Side-chain replacements in a minibinder against a Fulvivirga DUF2283 protein

A lone phenylalanine sat on a strand amid the leucines, isoleucines and tyrosines of the binding site. The target was a DUF2283 domain-containing protein from Fulvivirga, or possibly one domain of it, and the binder was a helical minibinder of 94 residues. All structures and outcomes below came from computer prediction, and none was measured by experiment.

Target sequence: MISLTDFQVLPFDKKCDFITVFADYILYREEAGTKHYLYLMKDYFVEVNYSPAEGKVLGIHAFKNIRLADAYLDHIDISDLYY

Starting binder: MSKKLSEEEAFALYESIFREAFEEEGLDPEDATKEDFREVIRKISDIKFLALFLLFKKAIAKGDPRFNLSPEVREFIIERYEEDYGVDFEELLN

In silico complex, binder last:
């Protein structure tokens, strides 16, 4: 599995190839008209930022800092976990 | 990718995180005690635990029956989440 450091220096098309082959999709969120898709590599996350209005990926960002994924935790209702 | 395919992949990832965690502890989930589950959940790596929690939250929101965990296991997942992210109980005691 490619390391975070090696992934971060890949050209855009290679980042897309590695996500398609190796990453596991988790979920997406939407903010201000942009869709953000979160993927899991072996030991880091990759976020893909997609603009439906422009019809293209705006960016791909890999990270190990779990606090950078805090937006995916927004609006958690603790009562939903006790159903 | 279709939403249905993503949901099946999401459950497979969720299950694999648990399976790997039990294997690392040398435990069989079919024979595991309540305390074994607590310890396994506490030892999952930070990255994989956040992935597991996000999958768990998404599945509960959709009402997916494959994620209907026992109340005790749900409590252990929430317990770790609060330690990692939420409740400042240790800071309030200091």
């Amino acid at each position: 599995m490619i390391s975070l450091t090696d992934f971060q220096v890949l050209p855009f098309d290679k980042k897309c190839d590695f996500i398609t082959v190796f990453a596991d999709y988790i979920l997406y969120r939407e903010e201000a008209g942009t869709k953000h898709y979160l993927y899991l590599m072996k030991d880091y996350f990759v976020e893909v930022n997609y603009s439906p209005a422009e019809g293209k990926v705006l960016g791909i960002h890999a990270f190990k800092n779990i606090r950078l994924a805090d937006a995916y935790l927004d609006h958690i209702d603790i009562s939903d976990l006790y159903y | 990718m279709s939403k249905k395919l993503s949901e099946e992949e999401a459950f497979a990832l969720y299950e694999s995180i648990f399976r790997e965690a039990f294997e690392e502890e040398g435990l069989d989930p079919e024979d595991a005690t309540k305390e074994d589950f607590r310890e396994v959940i506490r030892k999952i790596s930070d990255i994989k635990f956040l992935a597991l929690f996000l999958l768990f939250k998404k599945a509960i929101a959709k009402g997916d029956p494959r994620f209907n965990l026992s109340p005790e296991v749900r409590e252990f997942i929430i317990e770790r989440y609060e330690e990692d992210y939420g409740v400042d109980f240790e800071e309030l005691l200091n």

Each variant introduced replacements into the baseline, meaning the best binder so far.

(1) With p.Ser2Pro and p.Lys58His, predicted binding was essentially unchanged. In the N-terminal loop, proline reached target Ile19 and Tyr39, where serine had lacked a stable partner. On helix 3, histidine lost the lysine's hydrogen bond to the backbone of target Ile26. Gain and loss may have cancelled, and neither replacement was kept.

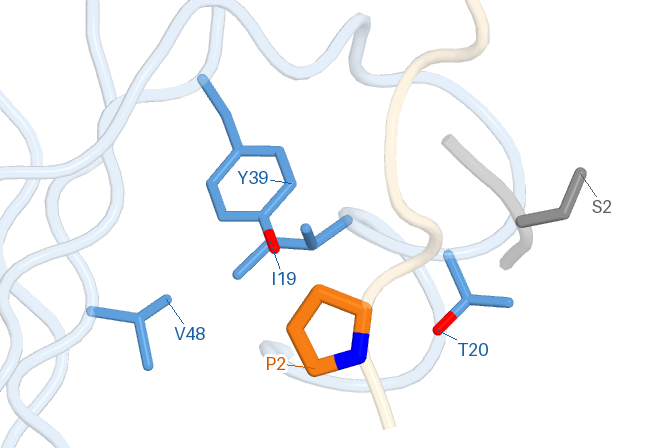
Binder p.Ser2Pro near target Ile19 and Tyr39, with the old side chain gray, the new one orange and target residues blue. In every panel, a dashed line is a polar contact in that particular model; the text follows the consensus of the predictions, so the two can differ.

(2) Pairing p.Ser2Pro with p.Asp84Leu improved predicted binding. Proline only grazed target Tyr39. On helix 4, a backbone hydrogen bond to target Arg67 gave way to leucine packing against target Ile66, plausibly a good nonpolar match, although its contribution was not isolated. Both replacements entered the baseline.

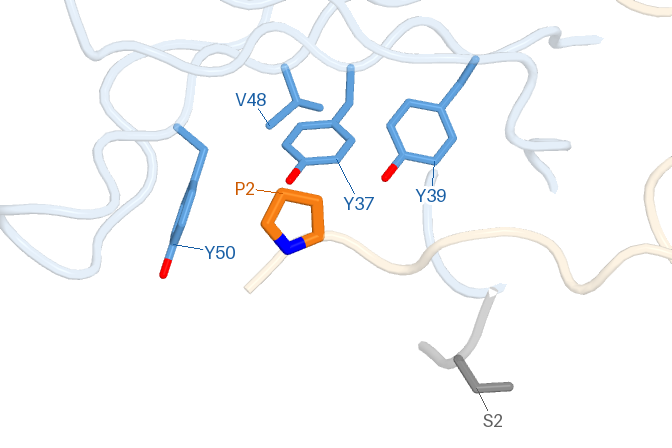
Binder p.Ser2Pro beside target Tyr37, Tyr39 and Tyr50, with the old binder overlaid on the new pose.

(3) The variant carrying p.Ala51Asp and p.Phe53Trp was predicted to bind far more weakly. On helix 3, Ala51 had rested against target Leu40, and Phe53 against target Leu73, Ile76 and Leu81. The variant could not be placed reliably, so a buried charge and an oversized ring remained only possible explanations.

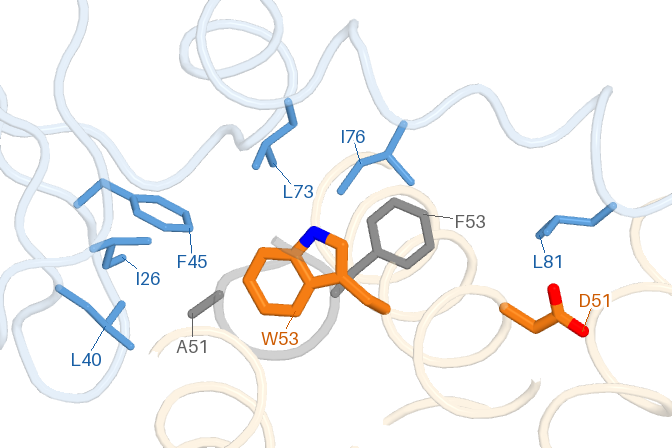
Binder p.Ala51Asp and p.Phe53Trp among target Leu40, Leu73, Ile76 and Leu81.

(4) Together, p.Phe53Val and p.Tyr85Leu greatly reduced predicted binding. Valine scarcely reached target Leu73 and Ile76 and lost Leu81. On helix 4, leucine gave up the tyrosine's contacts with target Ile66 and Leu73 and merely brushed Arg67. Shrinking these side chains probably left the target's nonpolar surface poorly covered.

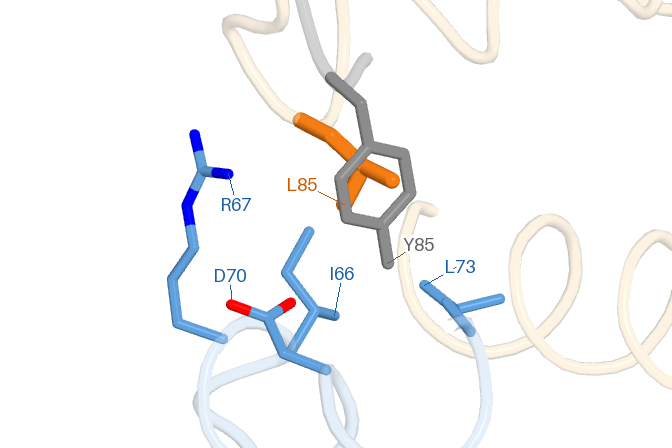
Binder p.Tyr85Leu opposite target Ile66, Arg67, Asp70 and Leu73.

(5) With p.Ile47His, p.Phe56Val and p.Glu82Phe, predicted binding was sharply reduced. On helix 3, histidine retained target Asp43, Tyr44, Phe45 and Lys64, adding Ile66 and a hydrogen bond to the Lys64 backbone. Valine kept little of the phenylalanine's contact with target Leu81, while binder position 82 lost its faint touch on target Tyr82. The poorer packing may have mattered, but no single cause was established.

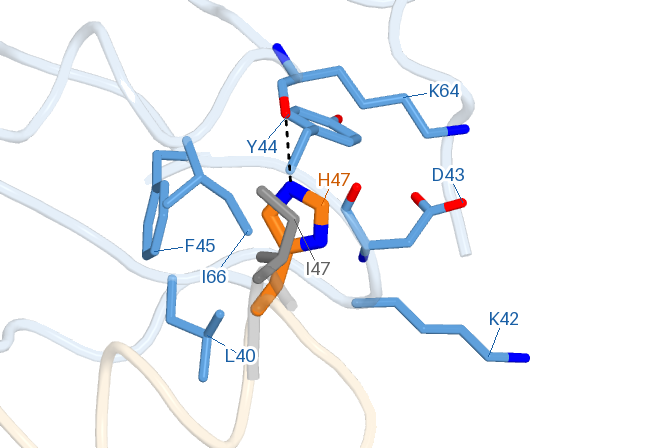
Binder p.Ile47His beside target Asp43, Tyr44, Phe45, Lys64 and Ile66.

(6) The combination of p.Leu5Asn and p.Tyr85Leu was predicted to bind more tightly and became the baseline. Asparagine stayed against target Tyr25 and added a hydrogen bond to that strand's backbone, while neighbouring binder Lys4 reached target Tyr28. Binder Leu85 had no persistent contact. Its tolerance here pointed to p.Phe53Val as the likelier liability in variant 4.

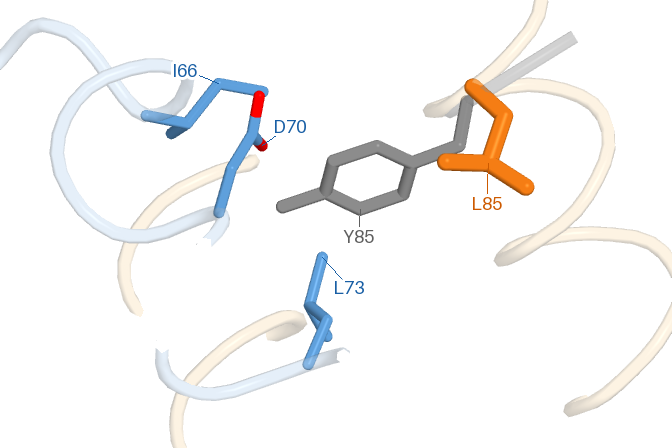
Binder p.Tyr85Leu near target Ile66, Asp70 and Leu73.

(7) Introducing p.Leu13Trp and p.Phe53Tyr strongly reduced predicted binding. Leu13, on binder helix 1, had lain against target Asp24, and binder Phe53 against target Leu73 and Leu81. No dependable pose emerged, so contacts could not show whether the tryptophan's bulk or the tyrosine's hydroxyl was responsible.

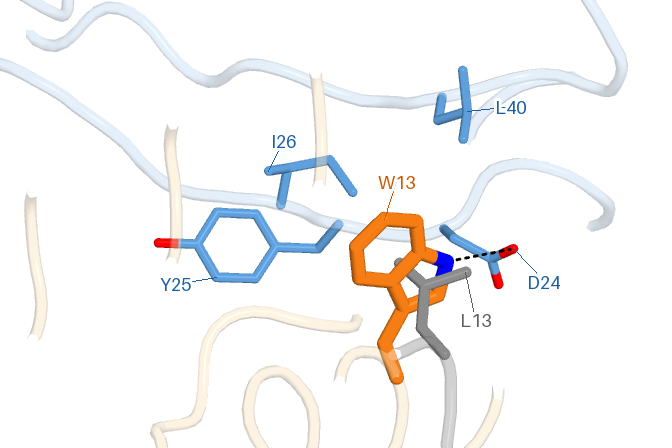
Binder p.Leu13Trp beside target Asp24, Tyr25, Ile26 and Leu40.

(8) A binder with p.Leu50Gly and p.Glu90Asp was predicted to bind much more weakly. On helix 3, leucine had nestled among target Phe45, Ile66 and Leu73. Glycine hardly met Phe45 and Ile66, and the pose shifted. Binder Asp90 only skimmed target Tyr82. Glycine probably left a cavity and may also have loosened the helix.

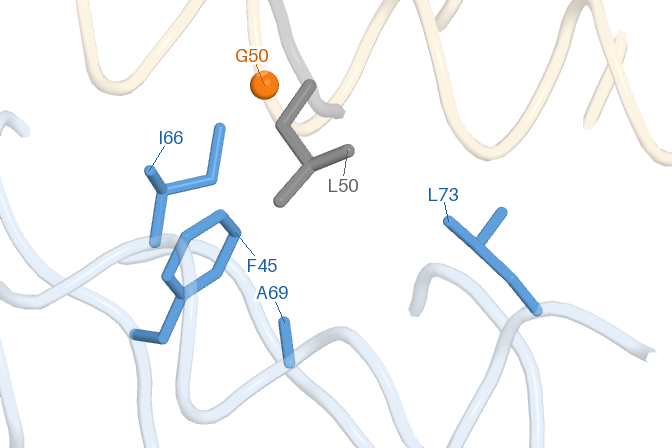
Binder p.Leu50Gly facing target Phe45, Ile66, Ala69 and Leu73.

(9) After p.Leu50Phe and p.Ile78Phe, predicted binding was about unchanged, and the baseline stood. Binder Phe50 kept the leucine's partners and added target Ala69, suggesting room for a larger nonpolar group. On helix 4, Phe78 held target Leu81 but lost Tyr82.

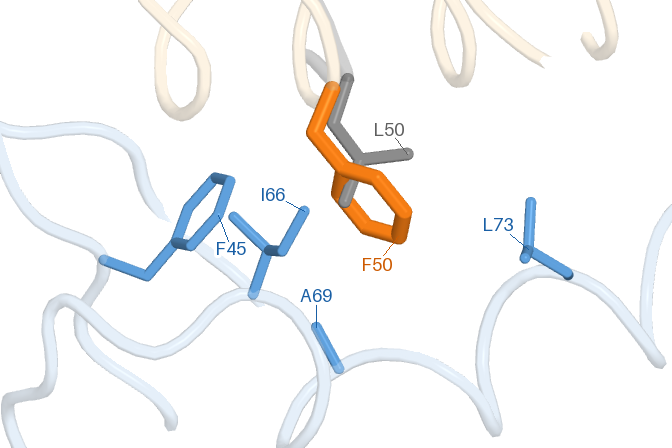
Binder p.Leu50Phe among target Phe45, Ile66, Ala69 and Leu73.

(10) The replacements p.Leu13Arg and p.Phe53Tyr greatly reduced predicted binding. Arginine formed a salt bridge with target Asp24, but tyrosine lost target Leu81, and binder Leu54 lost target Tyr72. Since variant 7 shared the tyrosine, its hydroxyl seemed ill suited to this leucine-rich patch, though it was never tested alone.

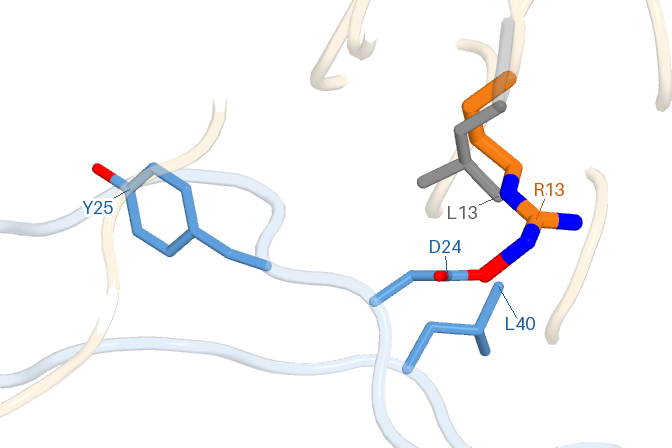
Binder p.Leu13Arg near target Asp24, Tyr25 and Leu40.

(11) With p.Leu13Arg and p.Phe56Asp, the binder was predicted to bind far more weakly. Its placement was too uncertain to interpret. Binder Phe56 had leaned on target Leu81, an unpromising partner for a carboxylate, but the arginine shared with variant 10 could also have contributed.

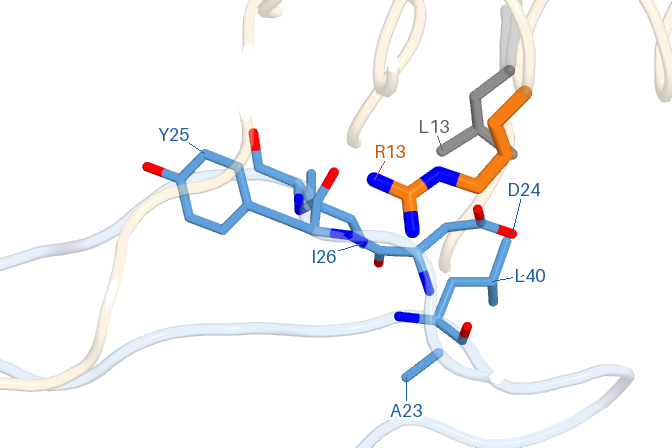
Binder p.Leu13Arg overlaid on the earlier pose, near target Asp24, Tyr25 and Ile26.

(12) Combining p.Lys4Glu and p.Lys57Val improved predicted binding, and both were carried forward. In the loop, glutamate kept target Tyr25 and Tyr37 but released Tyr28. On helix 3, lysine had met only target Ile76, whereas valine also engaged Leu73 and Leu81, a patch that plausibly preferred an uncharged neighbour. Binder Tyr81 also gained a hydrogen bond to target Asp70.

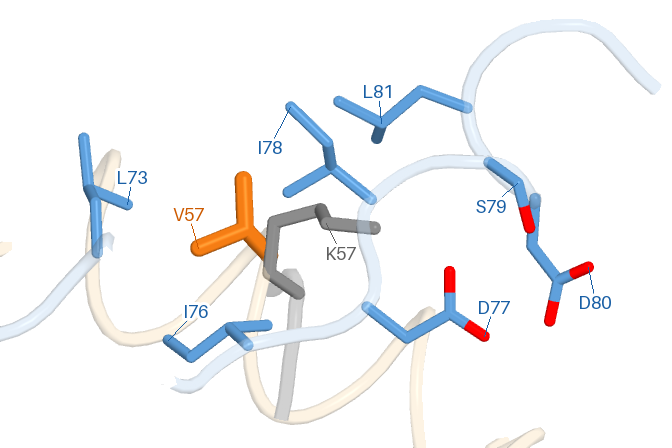
Binder p.Lys57Val facing target Leu73, Ile76 and Leu81.

(13) With p.Leu13Ile and p.Leu54Val, predicted binding was reduced. Isoleucine still met target Asp24. On helix 3, valine kept target Ile26 and Leu27 but exchanged Leu73 for Ile76. The binder's N-terminal loop also lost contacts with target Tyr25, Tyr37 and Tyr39, so these conservative changes may have altered seating across the interface.

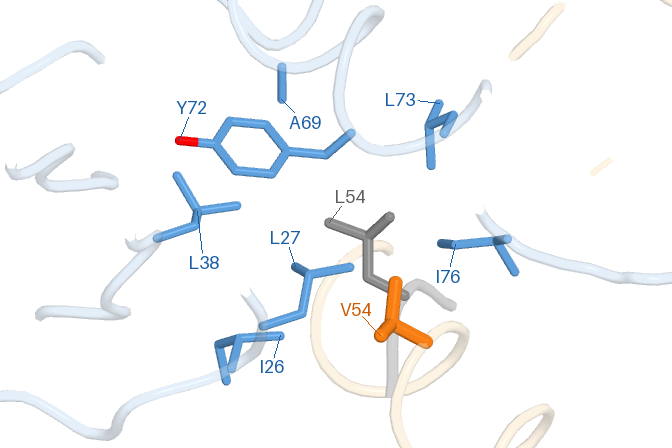
Binder p.Leu54Val among target Ile26, Leu27, Leu73 and Ile76.

(14) The variant bearing p.Lys48Arg and p.Phe89Tyr was predicted to bind much more weakly. It yielded no trustworthy pose. Binder Lys48 had only brushed target Lys42, and binder Phe89 had lacked a consistent partner, so the contacts did not explain the loss.

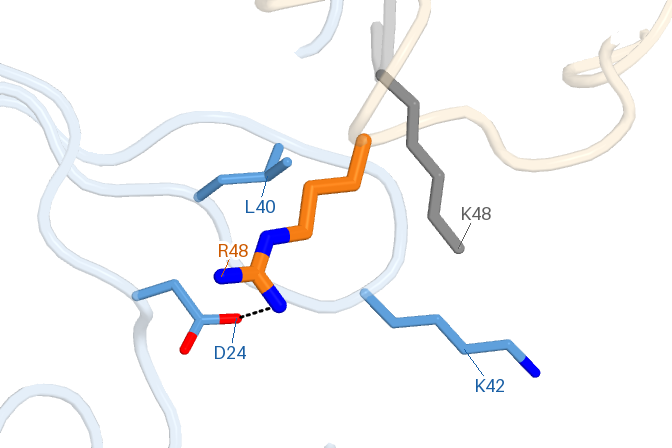
Binder p.Lys48Arg near target Asp24, Leu40 and Lys42.

(15) Introducing p.Glu4Met and p.Arg74Trp severely reduced predicted binding. Glutamate had lain against target Tyr25 and Tyr37. Arginine, on helix 4, had donated hydrogen bonds to the backbone of target Asp80 and Leu81, which tryptophan would struggle to reproduce. Without a reliable pose, that explanation remained tentative.

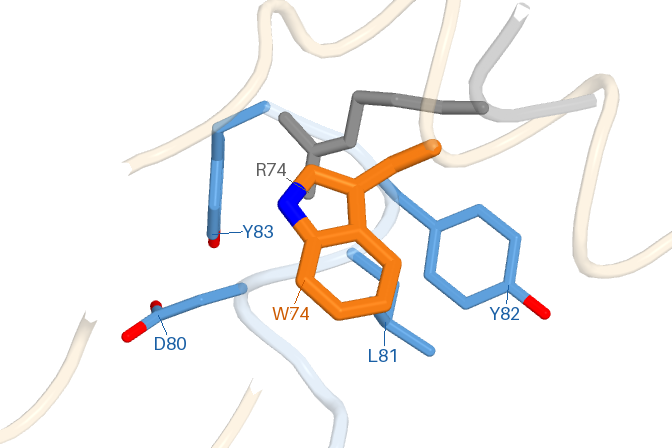
Binder p.Arg74Trp overlaid on the earlier pose, beside target Asp80, Leu81 and Tyr82.

(16) With p.Tyr14Phe, p.Ile47Val and p.Leu50Met, predicted binding was improved, and all three were retained. Binder position 14 had no lasting target contact before or after, and valine preserved the isoleucine's partners. Methionine kept target Phe45, Ile66 and Ala69 and extended to Asp70, while binder Leu54 gained target Ala69. The flexible methionine may have fitted better, but its effect was not separated from the others.

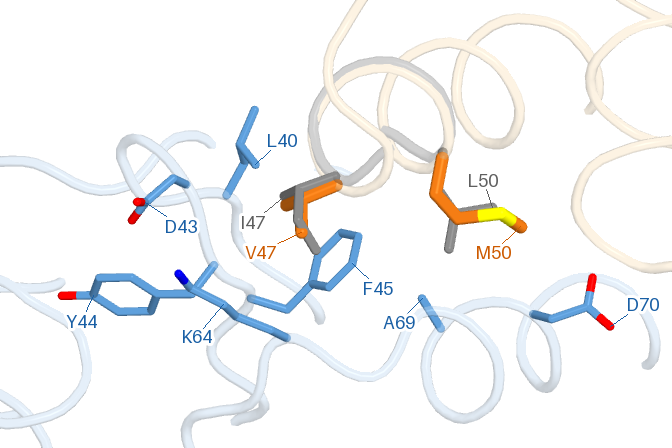
Binder p.Ile47Val and p.Leu50Met near target Tyr44, Phe45, Lys64, Ala69 and Asp70.

Variant 16 was the best overall and was predicted to bind far more tightly than the starting binder. It carried p.Ser2Pro, p.Lys4Glu, p.Leu5Asn, p.Tyr14Phe, p.Ile47Val, p.Leu50Met, p.Lys57Val, p.Asp84Leu and p.Tyr85Leu.

Final binder: MPKENSEEEAFALFESIFREAFEEEGLDPEDATKEDFREVIRKISDVKFMALFLLFVKAIAKGDPRFNLSPEVREFIIERYEELLGVDFEELLN

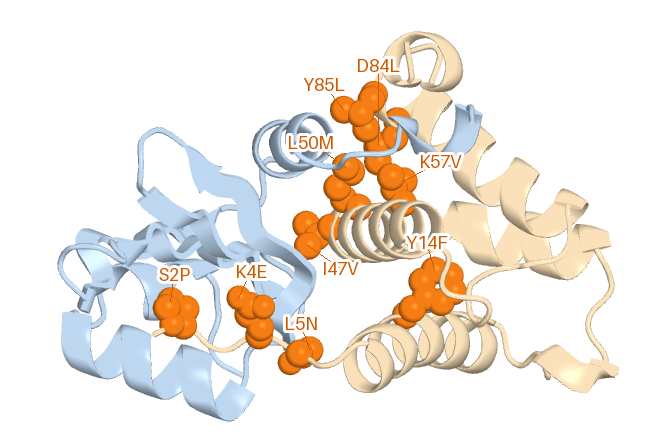
The final complex, with the target pale blue, the binder pale orange and side chains that differ from the start as orange spheres.

The predictions favoured a nonpolar face on binder helix 3 as the core of the interface. This meant valine or isoleucine at 47 and a large hydrophobic residue at 50 around target Phe45, leucine at 54 against target Ile26 and Leu27, and phenylalanine at 53 with valine at 57 near target Leu73. On either side, they favoured binder Pro2, Glu4 and Asn5 along the target's strand tyrosines, binder Leu84 against target Ile66, and binder Tyr81 hydrogen-bonded to target Asp70. Although replacements were always tested in combination, the predictions argued against glycine at binder position 50, aspartate at 51, and replacing binder Leu13, Phe53, Phe56 or Arg74.